Walking a nanobody across the surface of FliT, one trial at a time

The target is FliT, a flagellar protein from a Clostridiaceae bacterium; in well-studied bacteria, FliT is a chaperone for the protein that caps the growing flagellum. The binder is a nanobody, a single antibody domain that usually grips its target with three variable loops, CDR1, CDR2 and CDR3, carried on a conserved framework. Every structure and every binding outcome described here is a computer prediction, and none has been measured.

Target sequence (FliT): MDIDTITKKVEELFALTKKISDSLDEEETDIDGIETLVANRQAIIDEFVVHNVKFDTSLQEELKKIYEMDKENERKIKLILELYAKSVRNAANAKKQISYYPKATNQEGLFIDEKS
Starting nanobody: QVQLQESGGGLVQAGGSLRLSCVASGRVGSLNFHVWFRQAPGKERKFVAAIRDDDEAFAESVKGRFTISRDNAKNTVHLQMNSLKPEDTAVYYCHSLDDDTGERYWGKGTQVTVSS

In silico complex, binder last:
């Protein structure tokens, strides 16, 4: 992949991660919408892995910001599931969200394996 | 039979700080999950911060500027708001969940106004 394409994909990954963050900030979370955003994030991460993409220092800094935001998204999802655990209406949505949200370790593979 | 009362709101200049308090009264022994929401004029109510045991989460727009804490001896939750911006202007609501019954409680809200 060329650098312009890589840069645009990192920007897209940031935008997807921020959309998840913003969705989790709503009083009622759109869990189906979050599933779509998570799938779109994973497609970009998989593309970087398949092409063995190497990131310069600037892009590594951006990926770190994305990683930290995704870690916060994980914490918010955990709290949202606990908030809804006592409600029959939301119990199925909470369980579904747990099943589909990957741990931030997918992004950790991008960072940790950067050593040659 | 839990009542939540917010305090500490007011008018503050941009860059300033406020500390909000939410005091719980009544049967409070099982209140362990506390959330701050805010509602700007004409907008939907949005998540700000949550605390449960040692777990915390923040909306992206306030992360690094706000902190949340709990004083169990006084049945009080605090929201420390630093580096305030005009976009933080809203009514701030305390929300608590009783872990034993699943019942949810809302305070009446406290106004925060941040002038430029």
């Amino acid at each position: 992949m060329d650098i312009d394409t890589i840069t645009k994909k990192v920007e897209e990954l940031f935008a997807l991660t921020k959309k998840i963050s913003d969705s989790l900030d709503e009083e009622e979370t759109d869990i189906d919408g979050i599933e779509t955003l998570v799938a779109n994030r994973q497609a970009i991460i998989d593309e970087f892995v398949v092409h063995n993409v190497k990131f310069d220092t600037s892009l590594q800094e951006e990926l770190k910001k994305i990683y930290e935001m995704d870690k916060e998204n994980e914490r918010k999802i955990k709290l949202i599931l606990e908030l809804y655990a006592k409600s029959v209406r939301n119990a199925a949505n909470a369980k579904k969200q747990i099943s589909y949200y990957p741990k931030a370790t997918n992004q950790e593979g991008l960072f940790i394996d950067e050593k040659s | 039979q839990v009542q939540l009362q917010e305090s500490g709101g007011g008018l503050v200049q941009a860059g300033g700080s406020l500390r909000l308090s939410c005091v719980a009264s009544g049967r409070v022994g099982s209140l362990n999950f506390h959330v701050w929401f805010r509602q700007a004029p004409g907008k939907e109510r949005k998540f700000v911060a949550a605390i449960r045991d040692d777990d915390e989460a923040f909306a992206e727009s306030v992360k690094g500027r706000f902190t949340i804490s709990r004083d169990n001896a006084k049945n009080t939750v605090h929201l420390q708001m630093n580096s305030l911006k005009p976009e933080d202007t809203a009514v701030y609501y305390c929300h608590s969940l009783d872990d034993d019954t699943g019942e949810r409680y809302w305070g009446k809200g406290t106004q925060v106004t941040v002038s430029s």

Residues are numbered sequentially along each chain as shown, not by an antibody numbering scheme. The site on FliT is mostly helical. Its center is greasy, with L79, I80 and L83, and charged residues surround it: D25, E26, E27, E72 and E82 are negative, while R75, K76, K78 and K86 are positive. In the starting model, the binder's F33 and L97 lie against the leucines. Binder R52 forms a salt bridge with target E82, D55 forms one with K78, and framework residues R45 and K46 pair with E27 and E26. This starting design is the first incumbent, and each trial modifies whichever design is the incumbent at that point.

Trial 1 combines F33->H in CDR1, F58->Y in CDR2 and E103->Q in CDR3. The trio is predicted to bind more weakly, so the incumbent stays. F33 rests against target L79, E82 and L83, F58 makes a hydrogen bond to E72 through its backbone, and E103 has no steady partner. The variant's own placement is too uncertain to read. One plausible factor is that histidine is more polar than phenylalanine and suits the leucines less well.

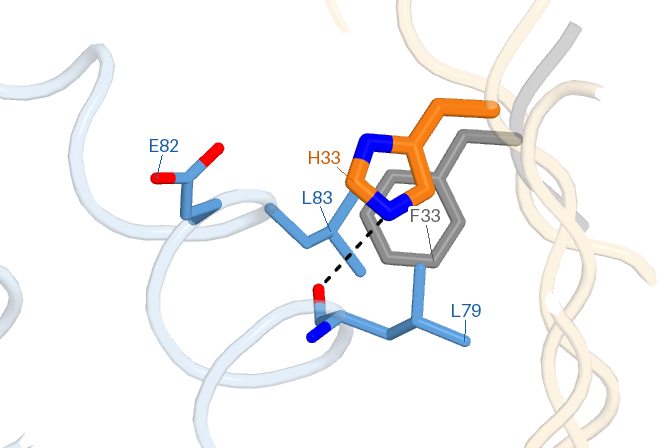
Trial 1, close-up of F33->H near target residues L79, E82 and L83, with the old side chain gray, the new one orange and the target blue. The close-ups each come from a single predicted structure, whose polar contacts are dashed; only those that persist from model to model count as bonds in the text.

Trial 2 combines F33->V, R52->Y, D99->W and G102->F. Together they are predicted to be deleterious, and none is kept. In the incumbent, R52 pairs with target E82, and D99 in CDR3 reaches K86 through a backbone hydrogen bond. The model gives no reliable placement for the variant. Losing the positive charge opposite E82 may contribute, but four changes at once cannot be separated.

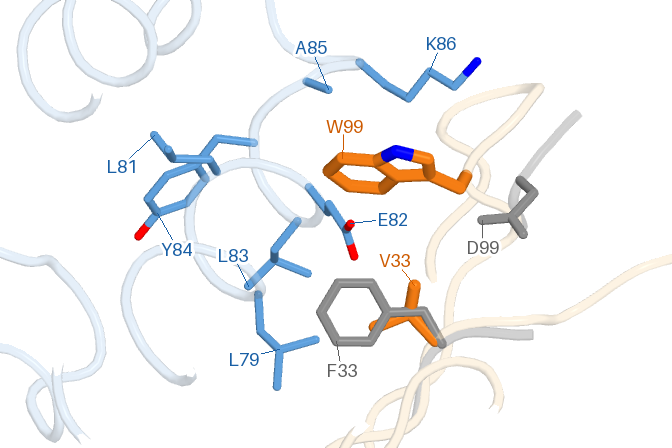
Trial 2, close-up of F33->V and D99->W laid onto the earlier design's pose, near target residues L79, E82, L83 and K86.

Trial 3 combines F33->L, R52->L, A57->L and F58->L. The set is predicted to bind more weakly, and the incumbent is unchanged. A57, in CDR2, sits snugly against target R75 and K76, and R52 again gives up its salt bridge with E82. Where the variant would sit is unclear. Leucine cannot replace arginine's charge, which may matter here, though the blame cannot be assigned to one change.

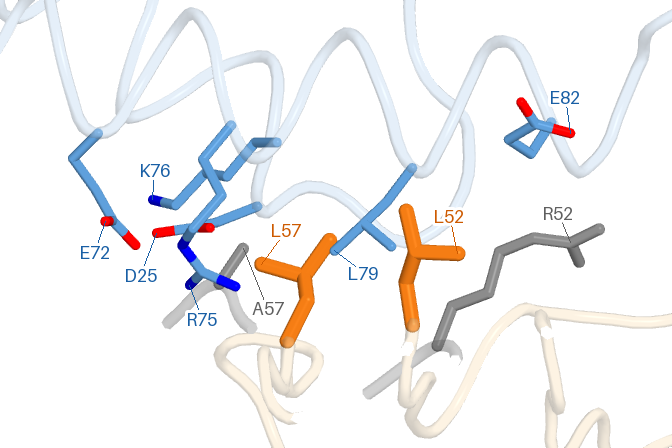
Trial 3, close-up of R52->L and A57->L near target residues E72, R75, K76, L79 and E82.

Trial 4 combines F33->L, F58->Y and E103->Q. This set is predicted to bind far more tightly, and all three changes carry forward. L33 keeps the contacts F33 had with target L79, E82 and L83, and Y58 keeps the backbone hydrogen bond to E72. Nearby, V35 and F37 now touch L83, and F47 touches I80. The set differs from trial 1 only at position 33, so with these partners leucine is clearly preferred to histidine there, as a greasy patch would suggest. The shares of Y58 and Q103 remain unknown.

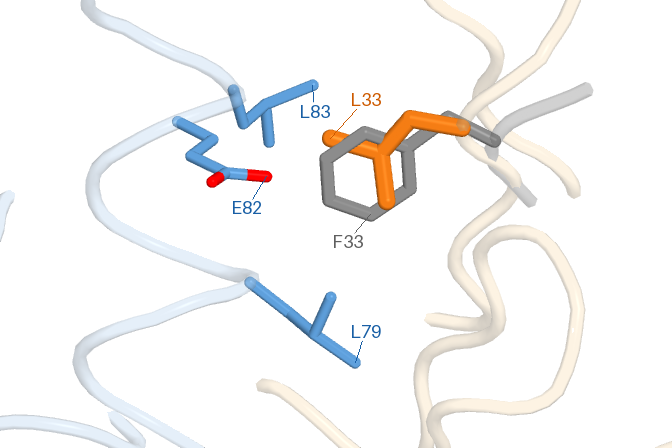
Trial 4, close-up of F33->L near target residues L79, E82 and L83.

Trial 5 combines L33->V, E56->Y and Y58->D. The result is predicted to be strongly deleterious, and the incumbent stands. L33 contacts L79, E82 and L83, while E56 only grazes R75 and L79. The modelled complex is no longer dependable. Aspartate at 58 places a negative charge near target E72, also negative, which is a likely but unproven contributor.

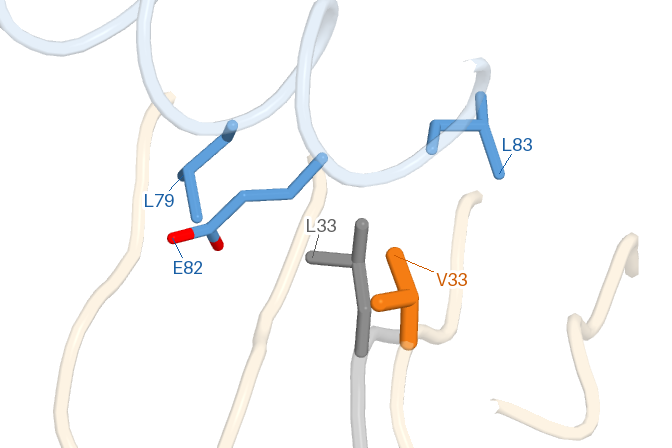
Trial 5, close-up of L33->V near target residues L79, E82 and L83.

Trial 6 combines R52->Y, D55->L, L97->Q and R104->L. The four are predicted to bind far more weakly and are dropped. The old side chains include two charge pairs, R52 with target E82 and D55 with K78, plus L97 and R104 lying against L83. No trustworthy arrangement replaces them. Removing both charged partners at once probably hurts, although the individual shares are hidden.

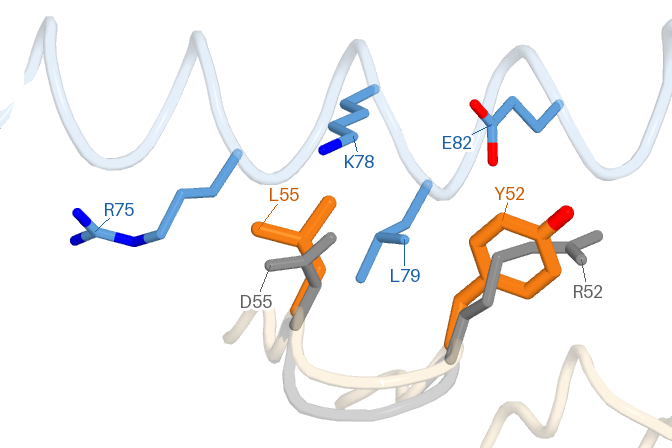
Trial 6, close-up of R52->Y and D55->L laid onto the earlier design's pose, near target residues R75, K78, L79 and E82.

Trial 7 makes a single change, N32->D in CDR1. It is predicted to be beneficial, and D32 joins the incumbent. Position 32 has no steady target contact before or after. Elsewhere, F37 gains contact with Y84, while V35 and F37 lose theirs with L83 and the R52 salt bridge to E82 disappears from the model. These contacts do not explain the gain.

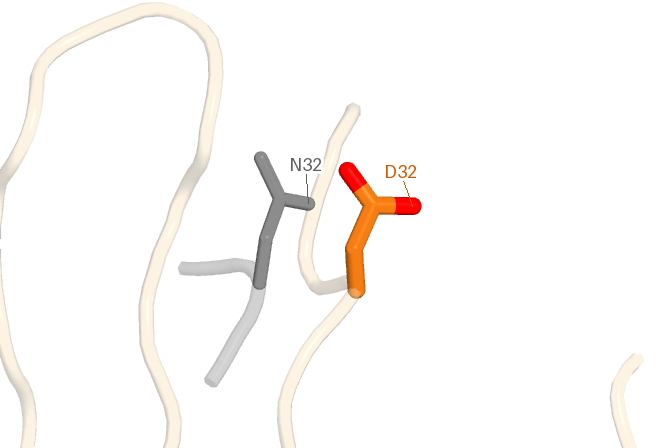
Trial 7, close-up of N32->D, with no target residue close enough to be drawn.

Trial 8 combines A50->D, R52->F, Y58->F and R104->I. The set is predicted to bind far more weakly, and the incumbent holds. A50 and R52 lie against target L79, while the R104 side chain hydrogen-bonds to the backbone of E82 and L83. The predicted placement falls apart. A charged aspartate beside L79 is a poor match in principle, but it is only one of four suspects.

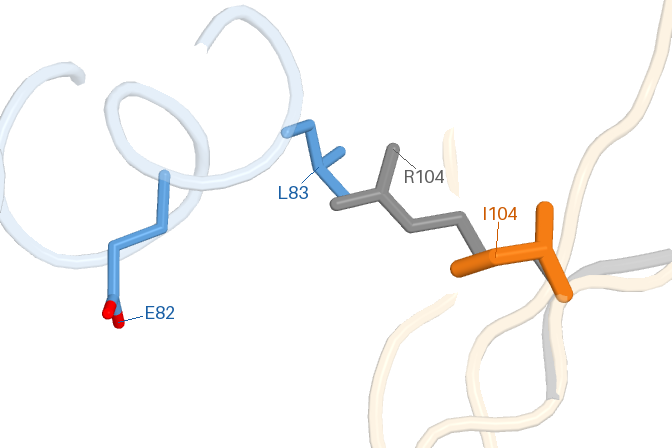
Trial 8, close-up of R104->I laid onto the earlier design's pose, near target residues E82 and L83.

Trial 9 combines V35->E, E56->Y, A59->G and R104->Q. Together they are predicted to be severely deleterious, and the incumbent remains. V35 lies close to target I80 and L83, E56 makes a backbone hydrogen bond to R75, and A59 skims D25 and K76. The variant offers no clear contacts to compare. Glutamate beside two greasy residues may well be costly, though it is not tested alone here.

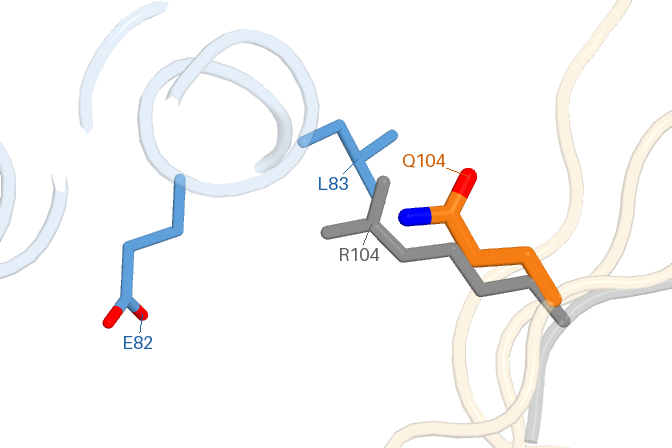
Trial 9, close-up of R104->Q laid onto the earlier design's pose, near target residues E82 and L83.

Trial 10 makes a single change, V35->T. It is predicted to be strongly deleterious, and V35 stays. The two side chains are similar in size, but threonine is more polar, and V35 sits at the edge of target I80 and L83. That polarity is the likeliest reason for the loss, although the variant's position is itself poorly defined.

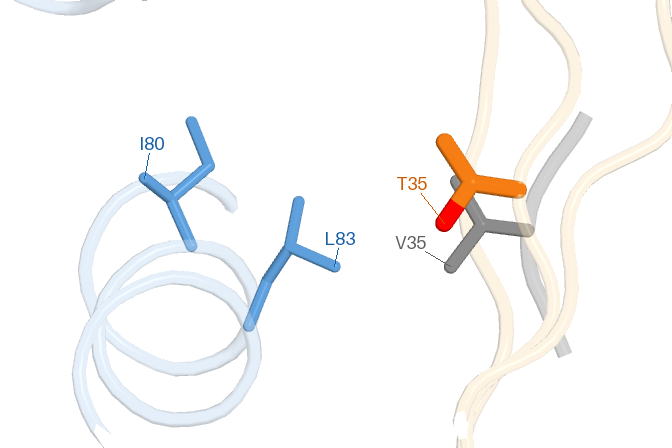
Trial 10, close-up of V35->T near target residues I80 and L83.

Trial 11 combines L33->I, D55->W, E56->D and A59->W. The group is predicted to bind far more weakly and is set aside. D55 holds a salt bridge with target K78, which tryptophan cannot form, and that may account for part of the loss. The model does not settle on a pose, so the effects of the other three changes stay unresolved.

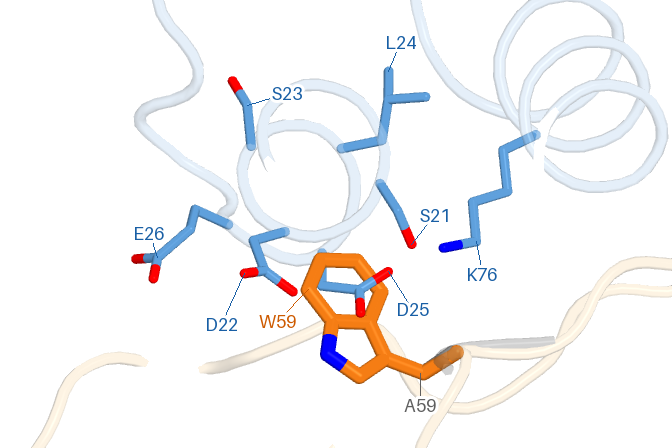
Trial 11, close-up of A59->W laid onto the earlier design's pose, near target residues S21, L24, D25, E26 and K76.

Trial 12 makes a single change, R104->I. It is predicted to be deleterious by a wide margin, and R104 is retained. Its side chain hydrogen-bonds to the backbone of target E82 and L83 and also lies against L83. Isoleucine is greasy but cannot form those hydrogen bonds, which probably explains the loss, even if the new pose is unreliable.

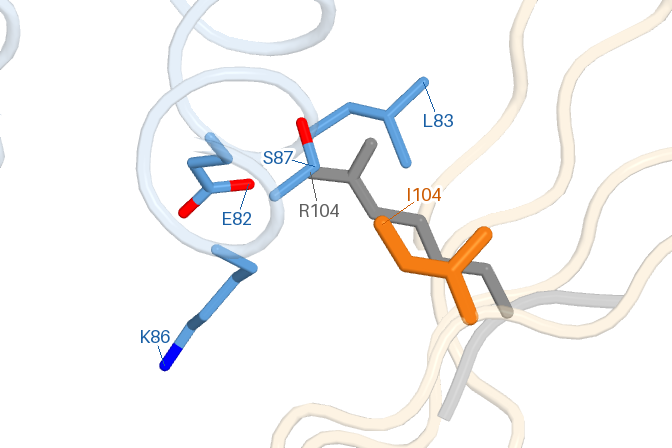
Trial 12, close-up of R104->I near target residues E82, L83, K86 and S87.

Trial 13 combines L33->D, D55->N, Y58->F and H95->D. The combination is predicted to bind far more weakly, and the incumbent is kept. L33 and H95 both sit near target L83, and D55 pairs with K78. Two new negative charges near a leucine, plus a neutral asparagine facing K78, look unfavorable, but the model supplies no firm contacts to confirm it.

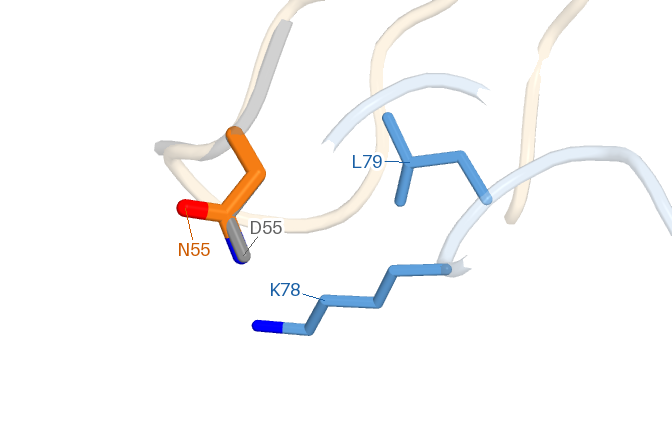
Trial 13, close-up of D55->N laid onto the earlier design's pose, near target residues K78 and L79.

Trial 14 makes a single change, R104->S. It is predicted to bind far more weakly, so R104 remains. Serine finds no steady partner on the target, and the whole binder shifts in the model. Serine is polar but short and uncharged, so it probably cannot do the work of arginine's long side chain.

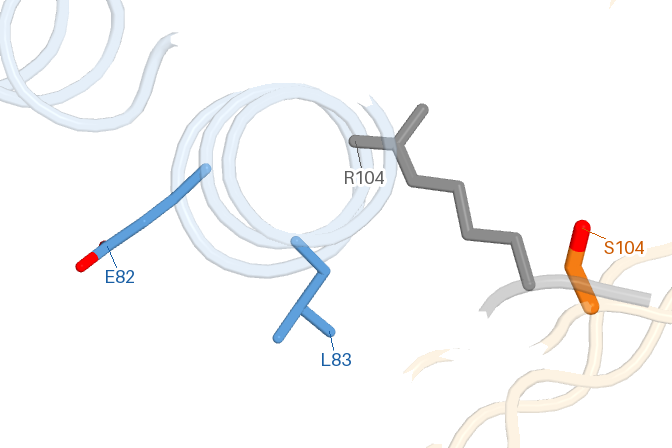
Trial 14, close-up of R104->S near target residues E82 and L83.

Trial 15 combines D32->G, E56->T, A59->K and R104->K. The set is predicted to be beneficial, and all four changes enter the incumbent. K59 gains a salt bridge with target D25, an apt match of opposite charges. K104 still lies against L83, though without arginine's hydrogen bonds, and T56 loses the backbone hydrogen bond to R75. G32 touches nothing. The new salt bridge is an attractive explanation, but no trial isolates it.

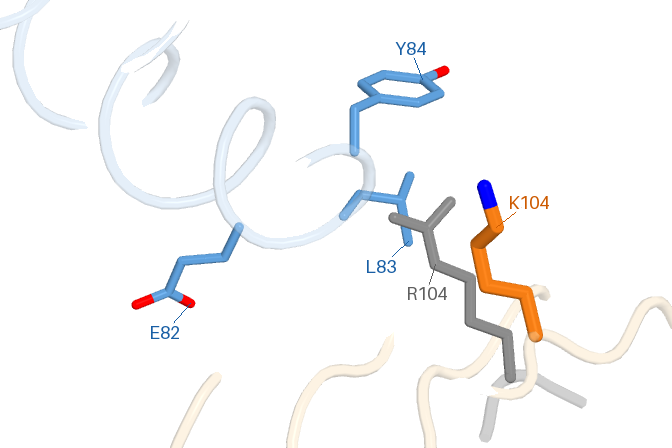
Trial 15, close-up of R104->K near target residues E82, L83 and Y84.

Trial 16 makes a single change, Y58->L. It is predicted to be deleterious, and Y58 stays. The hydrogen bond to target E72 survives, as it can, because it comes from the binder's backbone. The listed contacts therefore do not explain the loss; tyrosine's aromatic, partly polar side chain may contribute something they miss.

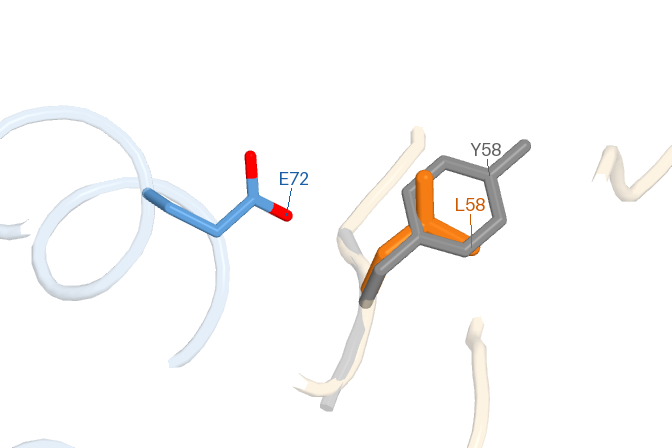
Trial 16, close-up of Y58->L near target residue E72.

Trial 17 combines A50->N, L97->R and K104->L. The three are predicted to bind far more weakly, and the incumbent is unchanged. A50 touches target L79, while L97 and K104 touch L83. The swap moves the positive charge from 104 to 97 and leaves no clear binding mode. Arginine is a less natural neighbor than leucine for L83, but the changes cannot be ranked.

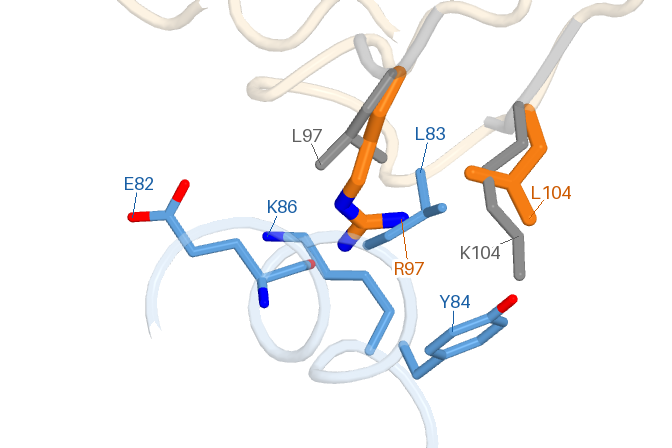
Trial 17, close-up of L97->R and K104->L laid onto the earlier design's pose, near target residues E82, L83, Y84 and K86.

Trial 18 combines R52->S, D55->V and K104->Y. The set is predicted to be strongly deleterious and is not adopted. Y104 actually gains hydrogen bonds, to the backbone of L83 and to S87. However, S52 keeps only a hydrogen bond to E82, V55 loses the salt bridge with K78, and D99 now sits near E82, negative beside negative. Lost charge pairing plausibly outweighs the new contacts.

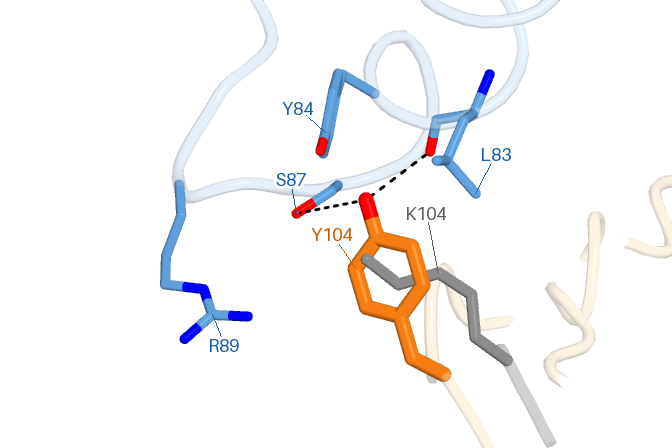
Trial 18, close-up of K104->Y near target residues L83, Y84, S87 and R89.

The overall best is the incumbent set by trial 15, which is predicted to bind far more tightly than the starting design. It differs from the start by N32->G, F33->L, E56->T, F58->Y, A59->K, E103->Q and R104->K.

Final nanobody: QVQLQESGGGLVQAGGSLRLSCVASGRVGSLGLHVWFRQAPGKERKFVAAIRDDDTAYKESVKGRFTISRDNAKNTVHLQMNSLKPEDTAVYYCHSLDDDTGQKYWGKGTQVTVSS

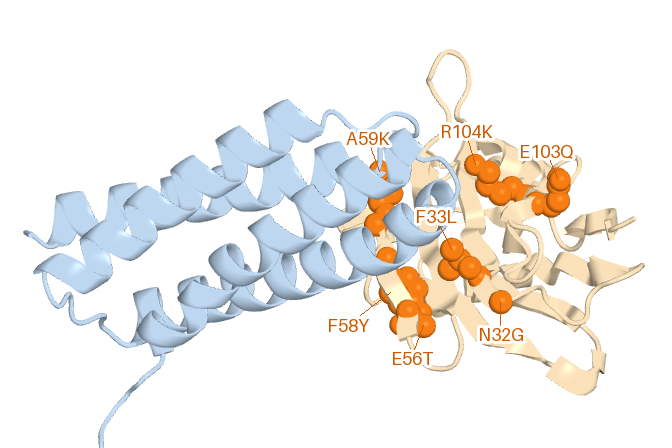
The whole final complex, with the target in pale blue, the binder in pale orange and the side chains that differ from the start as orange spheres.

What do the predictions favor against this face of FliT? At the center, greasy side chains should meet L79, I80 and L83. Leucine at 33 does this, and the histidine comparison supports it; valine, isoleucine and aspartate appear only in losing groups. V35 should stay, since even threonine is costly alone. L97 and small A50 also look worth keeping, though their replacements were never tried singly.

Position 104 favors a long, positive side chain. Isoleucine and serine each fail alone, while lysine is accepted as part of a group, so lysine and arginine cannot be ranked. At 58, tyrosine is preferred to leucine, for reasons the contacts leave open.

Around the rim, charges should be matched: R52 with E82, D55 with K78, K59 with D25, and framework R45 and K46 with E27 and E26. Every replacement at 52 or 55 belongs to a losing group, which is suggestive rather than conclusive, and the R52 bridge vanished from one improved model. The framework pairs were never tested. Position 32 touches nothing yet still matters in the predictions, a reminder that contacts do not tell the whole story. The things to avoid are polar or negative side chains against the leucines, and the loss of a charge that already has its partner.